Designing a minibinder against a gamma-butyrobetaine hydroxylase-like domain

A lone tryptophan, carried on a helix, sits among the strand and loop residues that make up this binding site. The target is a gamma-butyrobetaine hydroxylase-like N-terminal domain-containing protein from Pseudomonadota, possibly just one domain of it.

Target sequence: MTKTGIPIPTAIKLHQKSQQLEVTFPGNSYLLPYEYLRVFSPSAEVRGHGNQEMTLIGGKKNVQITDIEAVGRYAIKLTFDDGHDSGLYTWQTLYELGRDYQTNWHQYLKRLEAAGLARSNDTSVKTFHPKHRD

Starting 88-residue minibinder: NLLKPFDVQMEIYMEELNEEVIERLIEIAFELAEELGAGPLVLAGDGWFRVIFSFEAEDDESAEEVSEEFRRRFERRFRELLRELEAQ

This is the structural model for those sequences.
Amino acid sequence: MTKTGIPIPTAIKLHQKSQQLEVTFPGNSYLLPYEYLRVFSPSAEVRGHGNQEMTLIGGKKNVQITDIEAVGRYAIKLTFDDGHDSGLYTWQTLYELGRDYQTNWHQYLKRLEAAGLARSNDTSVKTFHPKHRD
Amino acid sequence: NLLKPFDVQMEIYMEELNEEVIERLIEIAFELAEELGAGPLVLAGDGWFRVIFSFEAEDDESAEEVSEEFRRRFERRFRELLRELEAQ
């Protein structure tokens, strides 16, 4: 229906127990982890300027989405429990994130490891060696 | 003769809105969108449902008539669904 042939989603569901956003397009659906949406947010904070590499963000393994709002007829805005709400997820962005999930996620994990960053920033463990199992 | 875009939105907040009920509401939304010529978008989660119907109309008066018909039909279908759930 759009001029570029990008599908328009018909339903977007928040799955709080599994921490996933389900985006349903005609003919297929994507399950997008909240962490993935957060660390690949299409915001200036994450994406930067055009000649800048995307900001590498760790510590978002358990991030929650606390609000979702449709913006016009072309996007949603997601509010995360860490206060991040500056990403506008267009239908094209959601489609591309769903399509490219495996590639994007594997590359992200490699960048995280190379930078010595973890997916969890939980400091609830007061020991010298933070717990990072399960 | 020139058509302009309009939206109408309905929201439900209720503990009984589990996955099964939400799927039923999505079906209702799609049926109404087909009947009245709109594009539906559903946003949902446990205990809440929101639908936005996007349609075109010539002016604000025509858009308001379509919006009222969506509200009226959606409310009727929702009440019918609630009665079905209580009878189970």

Every structure here is predicted, and every verdict on binding is computed from those models rather than measured.

At the start, the binder's second strand pairs through its backbone with target Thr10, Ile12 and Leu14. Its first helix lies near target Thr10, Lys13 and Glu22, its third strand meets target Ile68, and its first and third strands both reach target Arg73. Each candidate carries one swap in the parent, the best binder so far.

1. The first candidate has lysine in place of Gly45, a second-strand residue that only grazes target Leu14. Predicted affinity rises, and this becomes the parent. The lysine rests against that leucine, while binder Arg50 loses its hydrogen bond to the backbone of target Ile68. Lysine's long hydrocarbon stem probably supplies packing that glycine cannot.

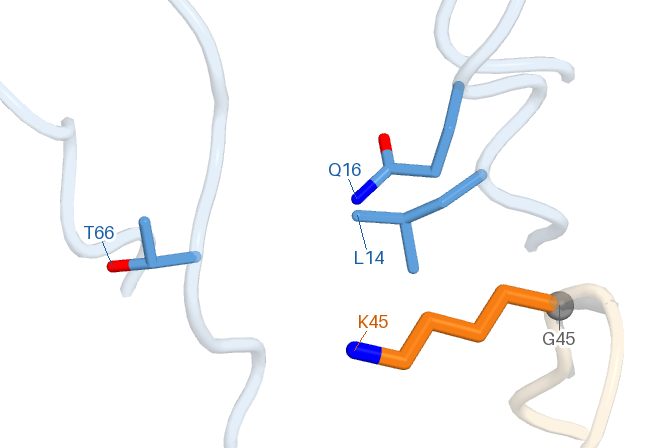
Lysine (orange) in place of binder Gly45 (gray), with target Leu14, Gln16 and Thr66 in blue. The close-ups each come from a single predicted structure, whose polar contacts are dashed; the discussion ignores those that don't recur across predictions.

2. Serine goes in place of Asp7, which forms a salt bridge from the first strand to target Arg73. Computed binding holds about level, and the parent stays. Serine finds no lasting contact with the target, so the bridge seems to contribute little.

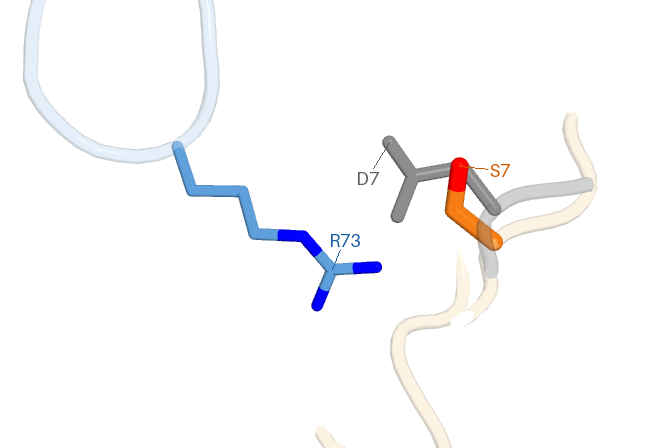
Serine in place of binder Asp7, beside target Arg73.

3. In the first helix, glutamine stands in place of Ile26, which just brushes target Lys13. The swap is expected to enhance affinity and is carried forward. Gln26 hydrogen-bonds to that lysine. Elsewhere, binder Pro5 settles against target Arg73, binder Glu19 hydrogen-bonds to target His15, and binder Glu23 comes near the like-charged target Glu22. A longer, more flexible side chain probably reaches the lysine more easily.

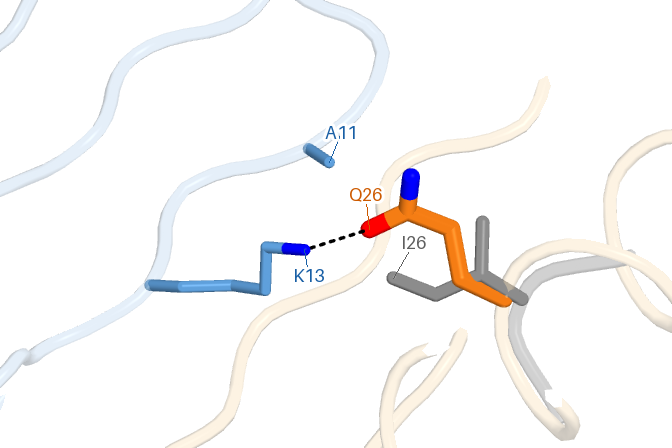
Glutamine in place of binder Ile26, with target Ala11 and Lys13.

4. This candidate puts tyrosine in place of Leu43, which leans from the second strand onto target Ile12. Predicted affinity falls sharply, and leucine stays. No reliable bound arrangement emerges, perhaps because the bulky ring and its hydroxyl fit poorly against this nonpolar patch.

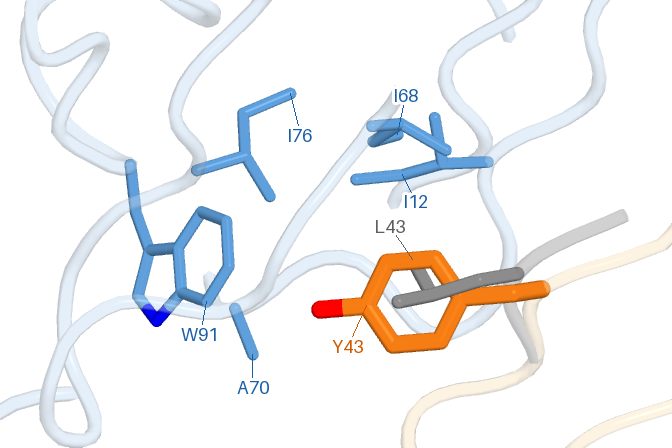
Tyrosine in place of binder Leu43, among target Ile12, Ile68, Ala70, Ile76 and Trp91.

5. Next comes aspartate in place of Glu23, a first-helix residue that makes a salt bridge to target Lys13 and lies near target Glu22. The swap is computed to be roughly neutral and is not kept. The shorter acid preserves the bridge and avoids the like charge, but binder Pro5 stops packing against target Arg73. These changes may cancel, or each may matter little.

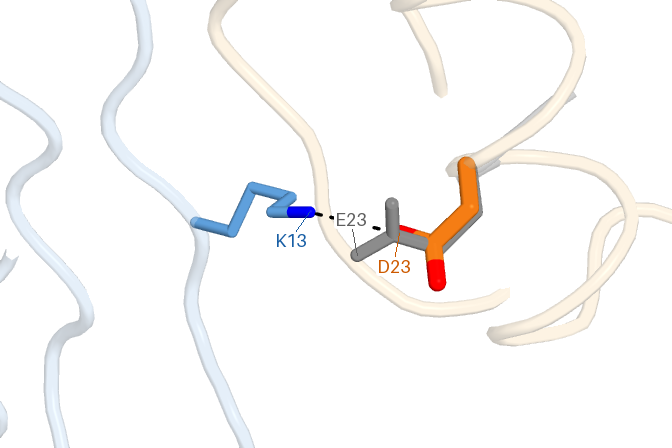
Aspartate in place of binder Glu23, beside target Lys13.

6. Proline is set in place of Ala44, which touches target Lys13 and whose backbone hydrogen-bonds to target Ile12 and Leu14. Computed binding goes down steeply, so the parent stands. The complex cannot be modelled with confidence. Proline lacks an amide hydrogen and restricts the backbone, which likely disrupts the strand pairing.

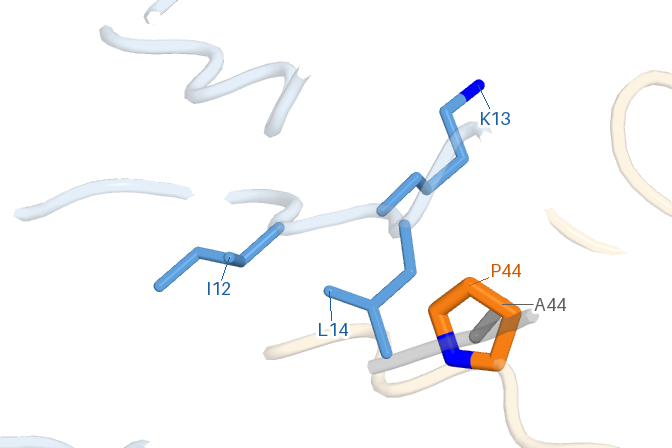
Proline in place of binder Ala44, overlaid on the parent's pose, with target Ile12, Lys13 and Leu14.

7. Here glutamate sits in place of Leu41, a second-strand residue nestled against target Pro9, Thr10, Ala11, Ile12 and Trp91. The swap is computed to be strongly unfavorable and is dropped. There is no trustworthy pose to inspect, but burying a carboxylate in this largely hydrophobic pocket would be costly.

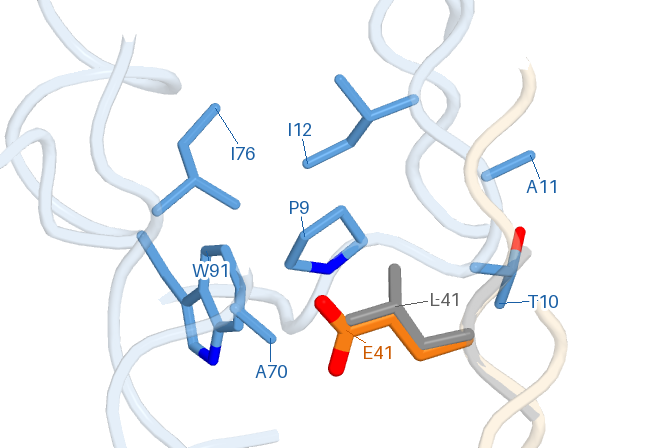
Glutamate in place of binder Leu41, overlaid on the parent's pose, with target residues including Pro9, Ile12 and Trp91.

8. Back in the first helix, methionine goes in place of Gln26, the hydrogen-bond partner of target Lys13. Predicted affinity hardly moves, and glutamine remains. Methionine lies against target Ala11 and Lys13. Binder Glu19 loses its bond to target His15, binder Pro40 leaves target Thr10, and binder Glu23 is no longer close to target Glu22. Since glutamine and methionine fare alike, reach may matter more here than the hydrogen bond itself.

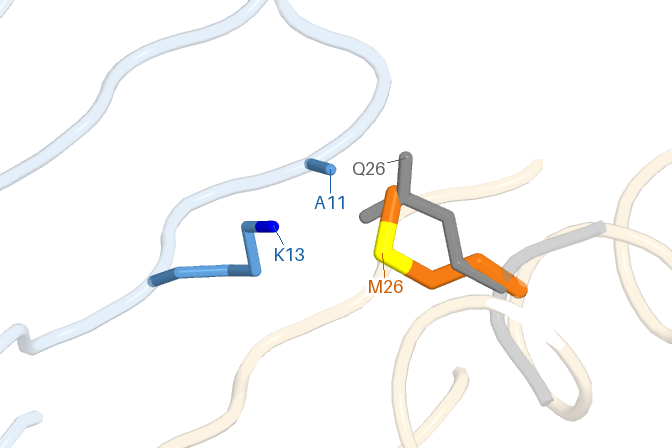
Methionine in place of binder Gln26, with target Ala11 and Lys13.

9. This candidate carries lysine in place of Leu41, which contacts target Trp91 and the target stretch from Pro9 to Ile12. It is expected to reduce affinity greatly, and the parent is retained. The binder finds no convincing placement. With either charge faring badly, the likely problem is lost hydrophobic fit.

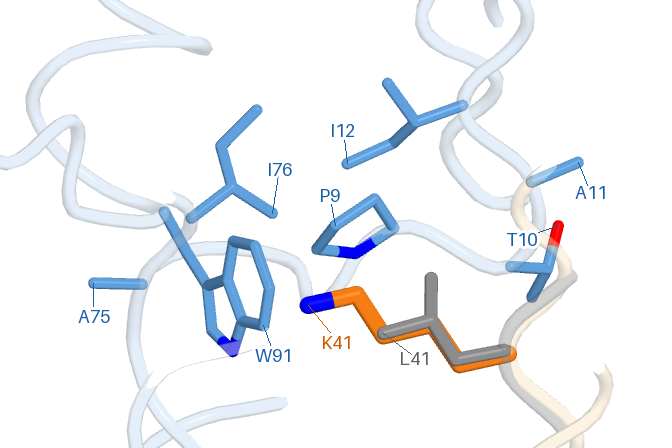
Lysine in place of binder Leu41, overlaid on the parent's pose, with target residues including Ile12, Ala75, Ile76 and Trp91.

10. Glutamine is tried in place of Val42, which touches target Ala11 and pairs through its backbone with target Thr10 and Ile12. Predicted affinity falls a long way, and valine stays. Those local contacts survive, and binder Phe6 and Ser54 gain hydrogen bonds to target Arg73. However, target Lys13 loses its salt bridge to binder Glu23 and its hydrogen bond to binder Gln26. The longer, polar side chain may disturb how the first helix sits against the target.

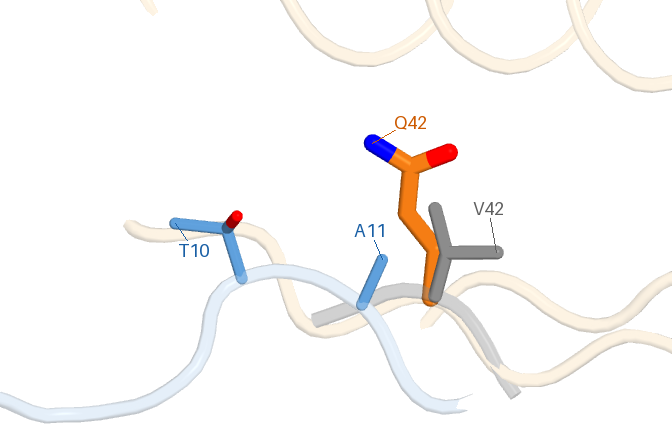
Glutamine in place of binder Val42, with target Thr10 and Ala11.

11. Now threonine stands in place of Leu41, the residue lodged against target Pro9 through Ile12 and Trp91. Computed binding goes down markedly, and the swap is discarded. Threonine only skims target Ile8, Pro9 and Thr10, while binder Pro5 and Pro40 lose their packing on target Arg73 and Thr10, respectively. Though well suited to strands, it is probably too short and polar to fill the pocket.

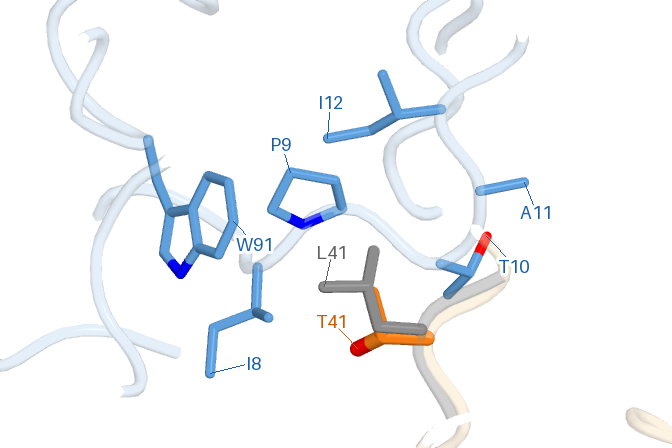
Threonine in place of binder Leu41, with target Ile8 through Ile12 and Trp91.

12. Glutamate goes in place of Ala44, which pairs with the backbone of target Ile12 and Leu14 and rests on target Lys13. The swap is computed to be highly unfavorable, leaving the parent unchanged. No dependable pose results, despite the positive charge nearby. Taken with proline, this suggests that the position needs a small residue that lets the strands pair closely.

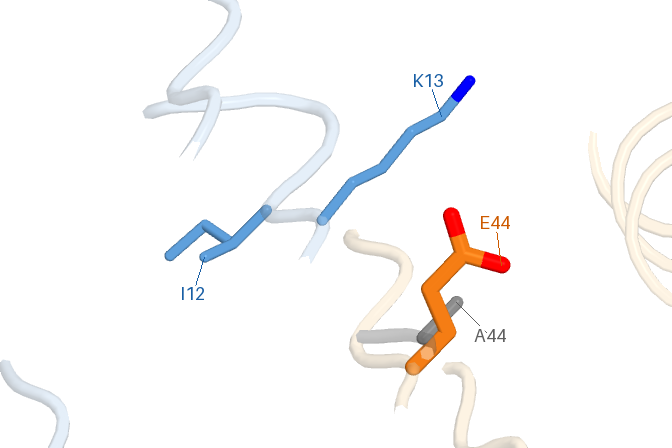
Glutamate in place of binder Ala44, with target Ile12 and Lys13.

13. On the third strand, threonine sits in place of Trp48, which lies against target Ile68. Predicted affinity falls heavily, so tryptophan is kept. Threonine makes no consistent contact, presumably because it cannot span the gap that the large ring fills.

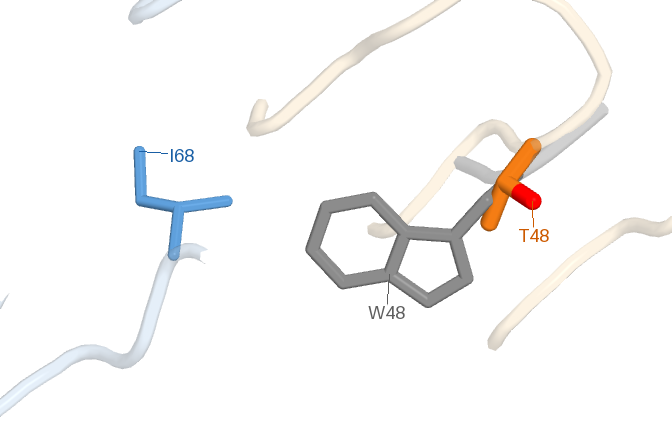
Threonine in place of binder Trp48, beside target Ile68.

14. This candidate has asparagine in place of Leu41, the neighbor of target Pro9 through Ile12 and Trp91. The swap is expected to reduce affinity substantially and is not adopted. The binder docks differently, and asparagine has no stable contact with the target. Because it is close to leucine in shape, its polarity is the likely cause.

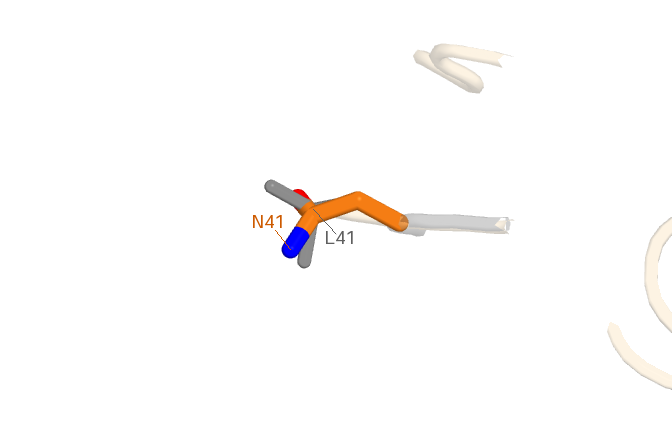
Asparagine in place of binder Leu41, with the parent overlaid on the candidate's pose and no target residue near enough to draw.

15. Glycine is put in place of Ser54, a third-strand residue in faint contact with target Arg73. Computed binding goes down, and serine stays. Glycine holds no steady contact, and binder Glu23 is no longer near target Glu22. The contacts do not readily explain the drop, though glycine may loosen the strand.

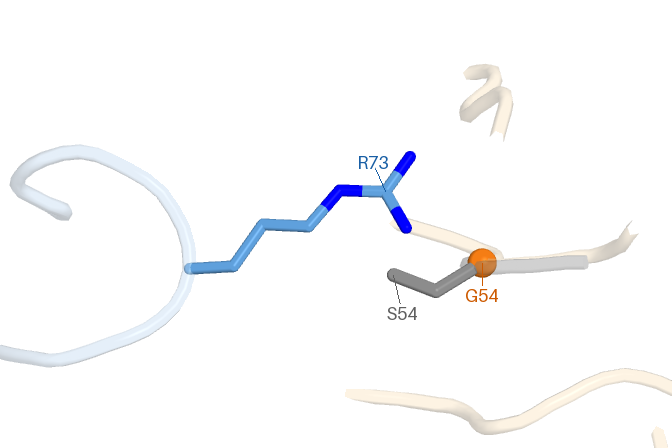
Glycine in place of binder Ser54, beside target Arg73.

16. Arginine goes in place of Leu43, which presses on target Ile12. Predicted affinity falls far below that of the parent, which is retained. No credible bound pose is found. Like tyrosine, arginine is larger and more polar than leucine, and either property could be at fault.

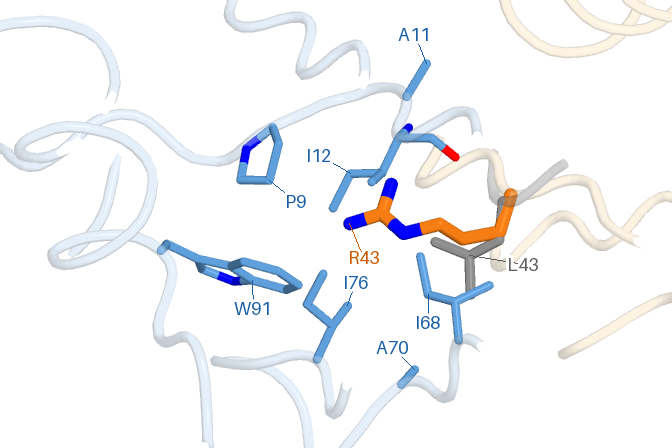
Arginine in place of binder Leu43, overlaid on the parent's pose, with target residues including Ile12, Ile68, Ile76 and Trp91.

The best design overall is candidate 3, with lysine in place of Gly45 and glutamine in place of Ile26. Its predicted affinity is far above that of the starting design, and its interface is modelled with confidence.

Final sequence: NLLKPFDVQMEIYMEELNEEVIERLQEIAFELAEELGAGPLVLAKDGWFRVIFSFEAEDDESAEEVSEEFRRRFERRFRELLRELEAQ

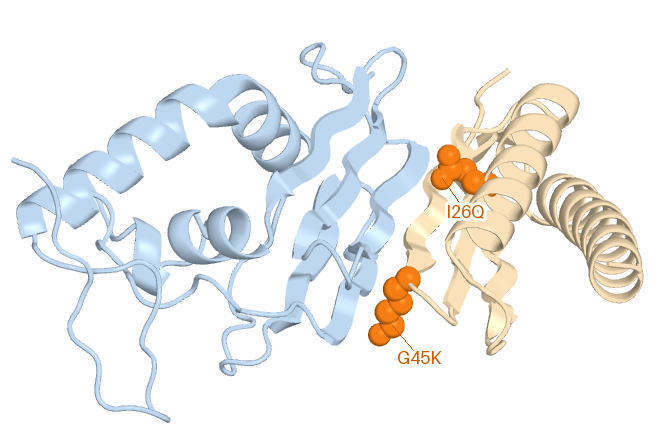
The final complex, with the target pale blue, the binder pale orange and the side chains that differ from the start as orange spheres.

The predictions favor a binder that pairs a strand with target Thr10 through Leu14, using the backbones of compact, nonpolar Val42 and Ala44. Alongside them, they favor medium-sized aliphatic side chains: binder Leu41 against target Ile12 and Trp91, and binder Leu43 against target Ile12. The large ring of binder Trp48 covers target Ile68.

Around this core, long side chains are preferred at two positions. Binder Lys45 lies on target Leu14 and, in the final model, hydrogen-bonds to the backbone of target Thr66, while glutamine or methionine at binder position 26 reaches target Lys13. Either acid serves at binder position 23, and the salt bridge from binder Asp7 appears dispensable. In the binder, the predictions argue against polar or charged residues at 41, glutamine at 42, large polar residues at 43, proline or glutamate at 44, a small residue such as threonine at 48, and glycine at 54.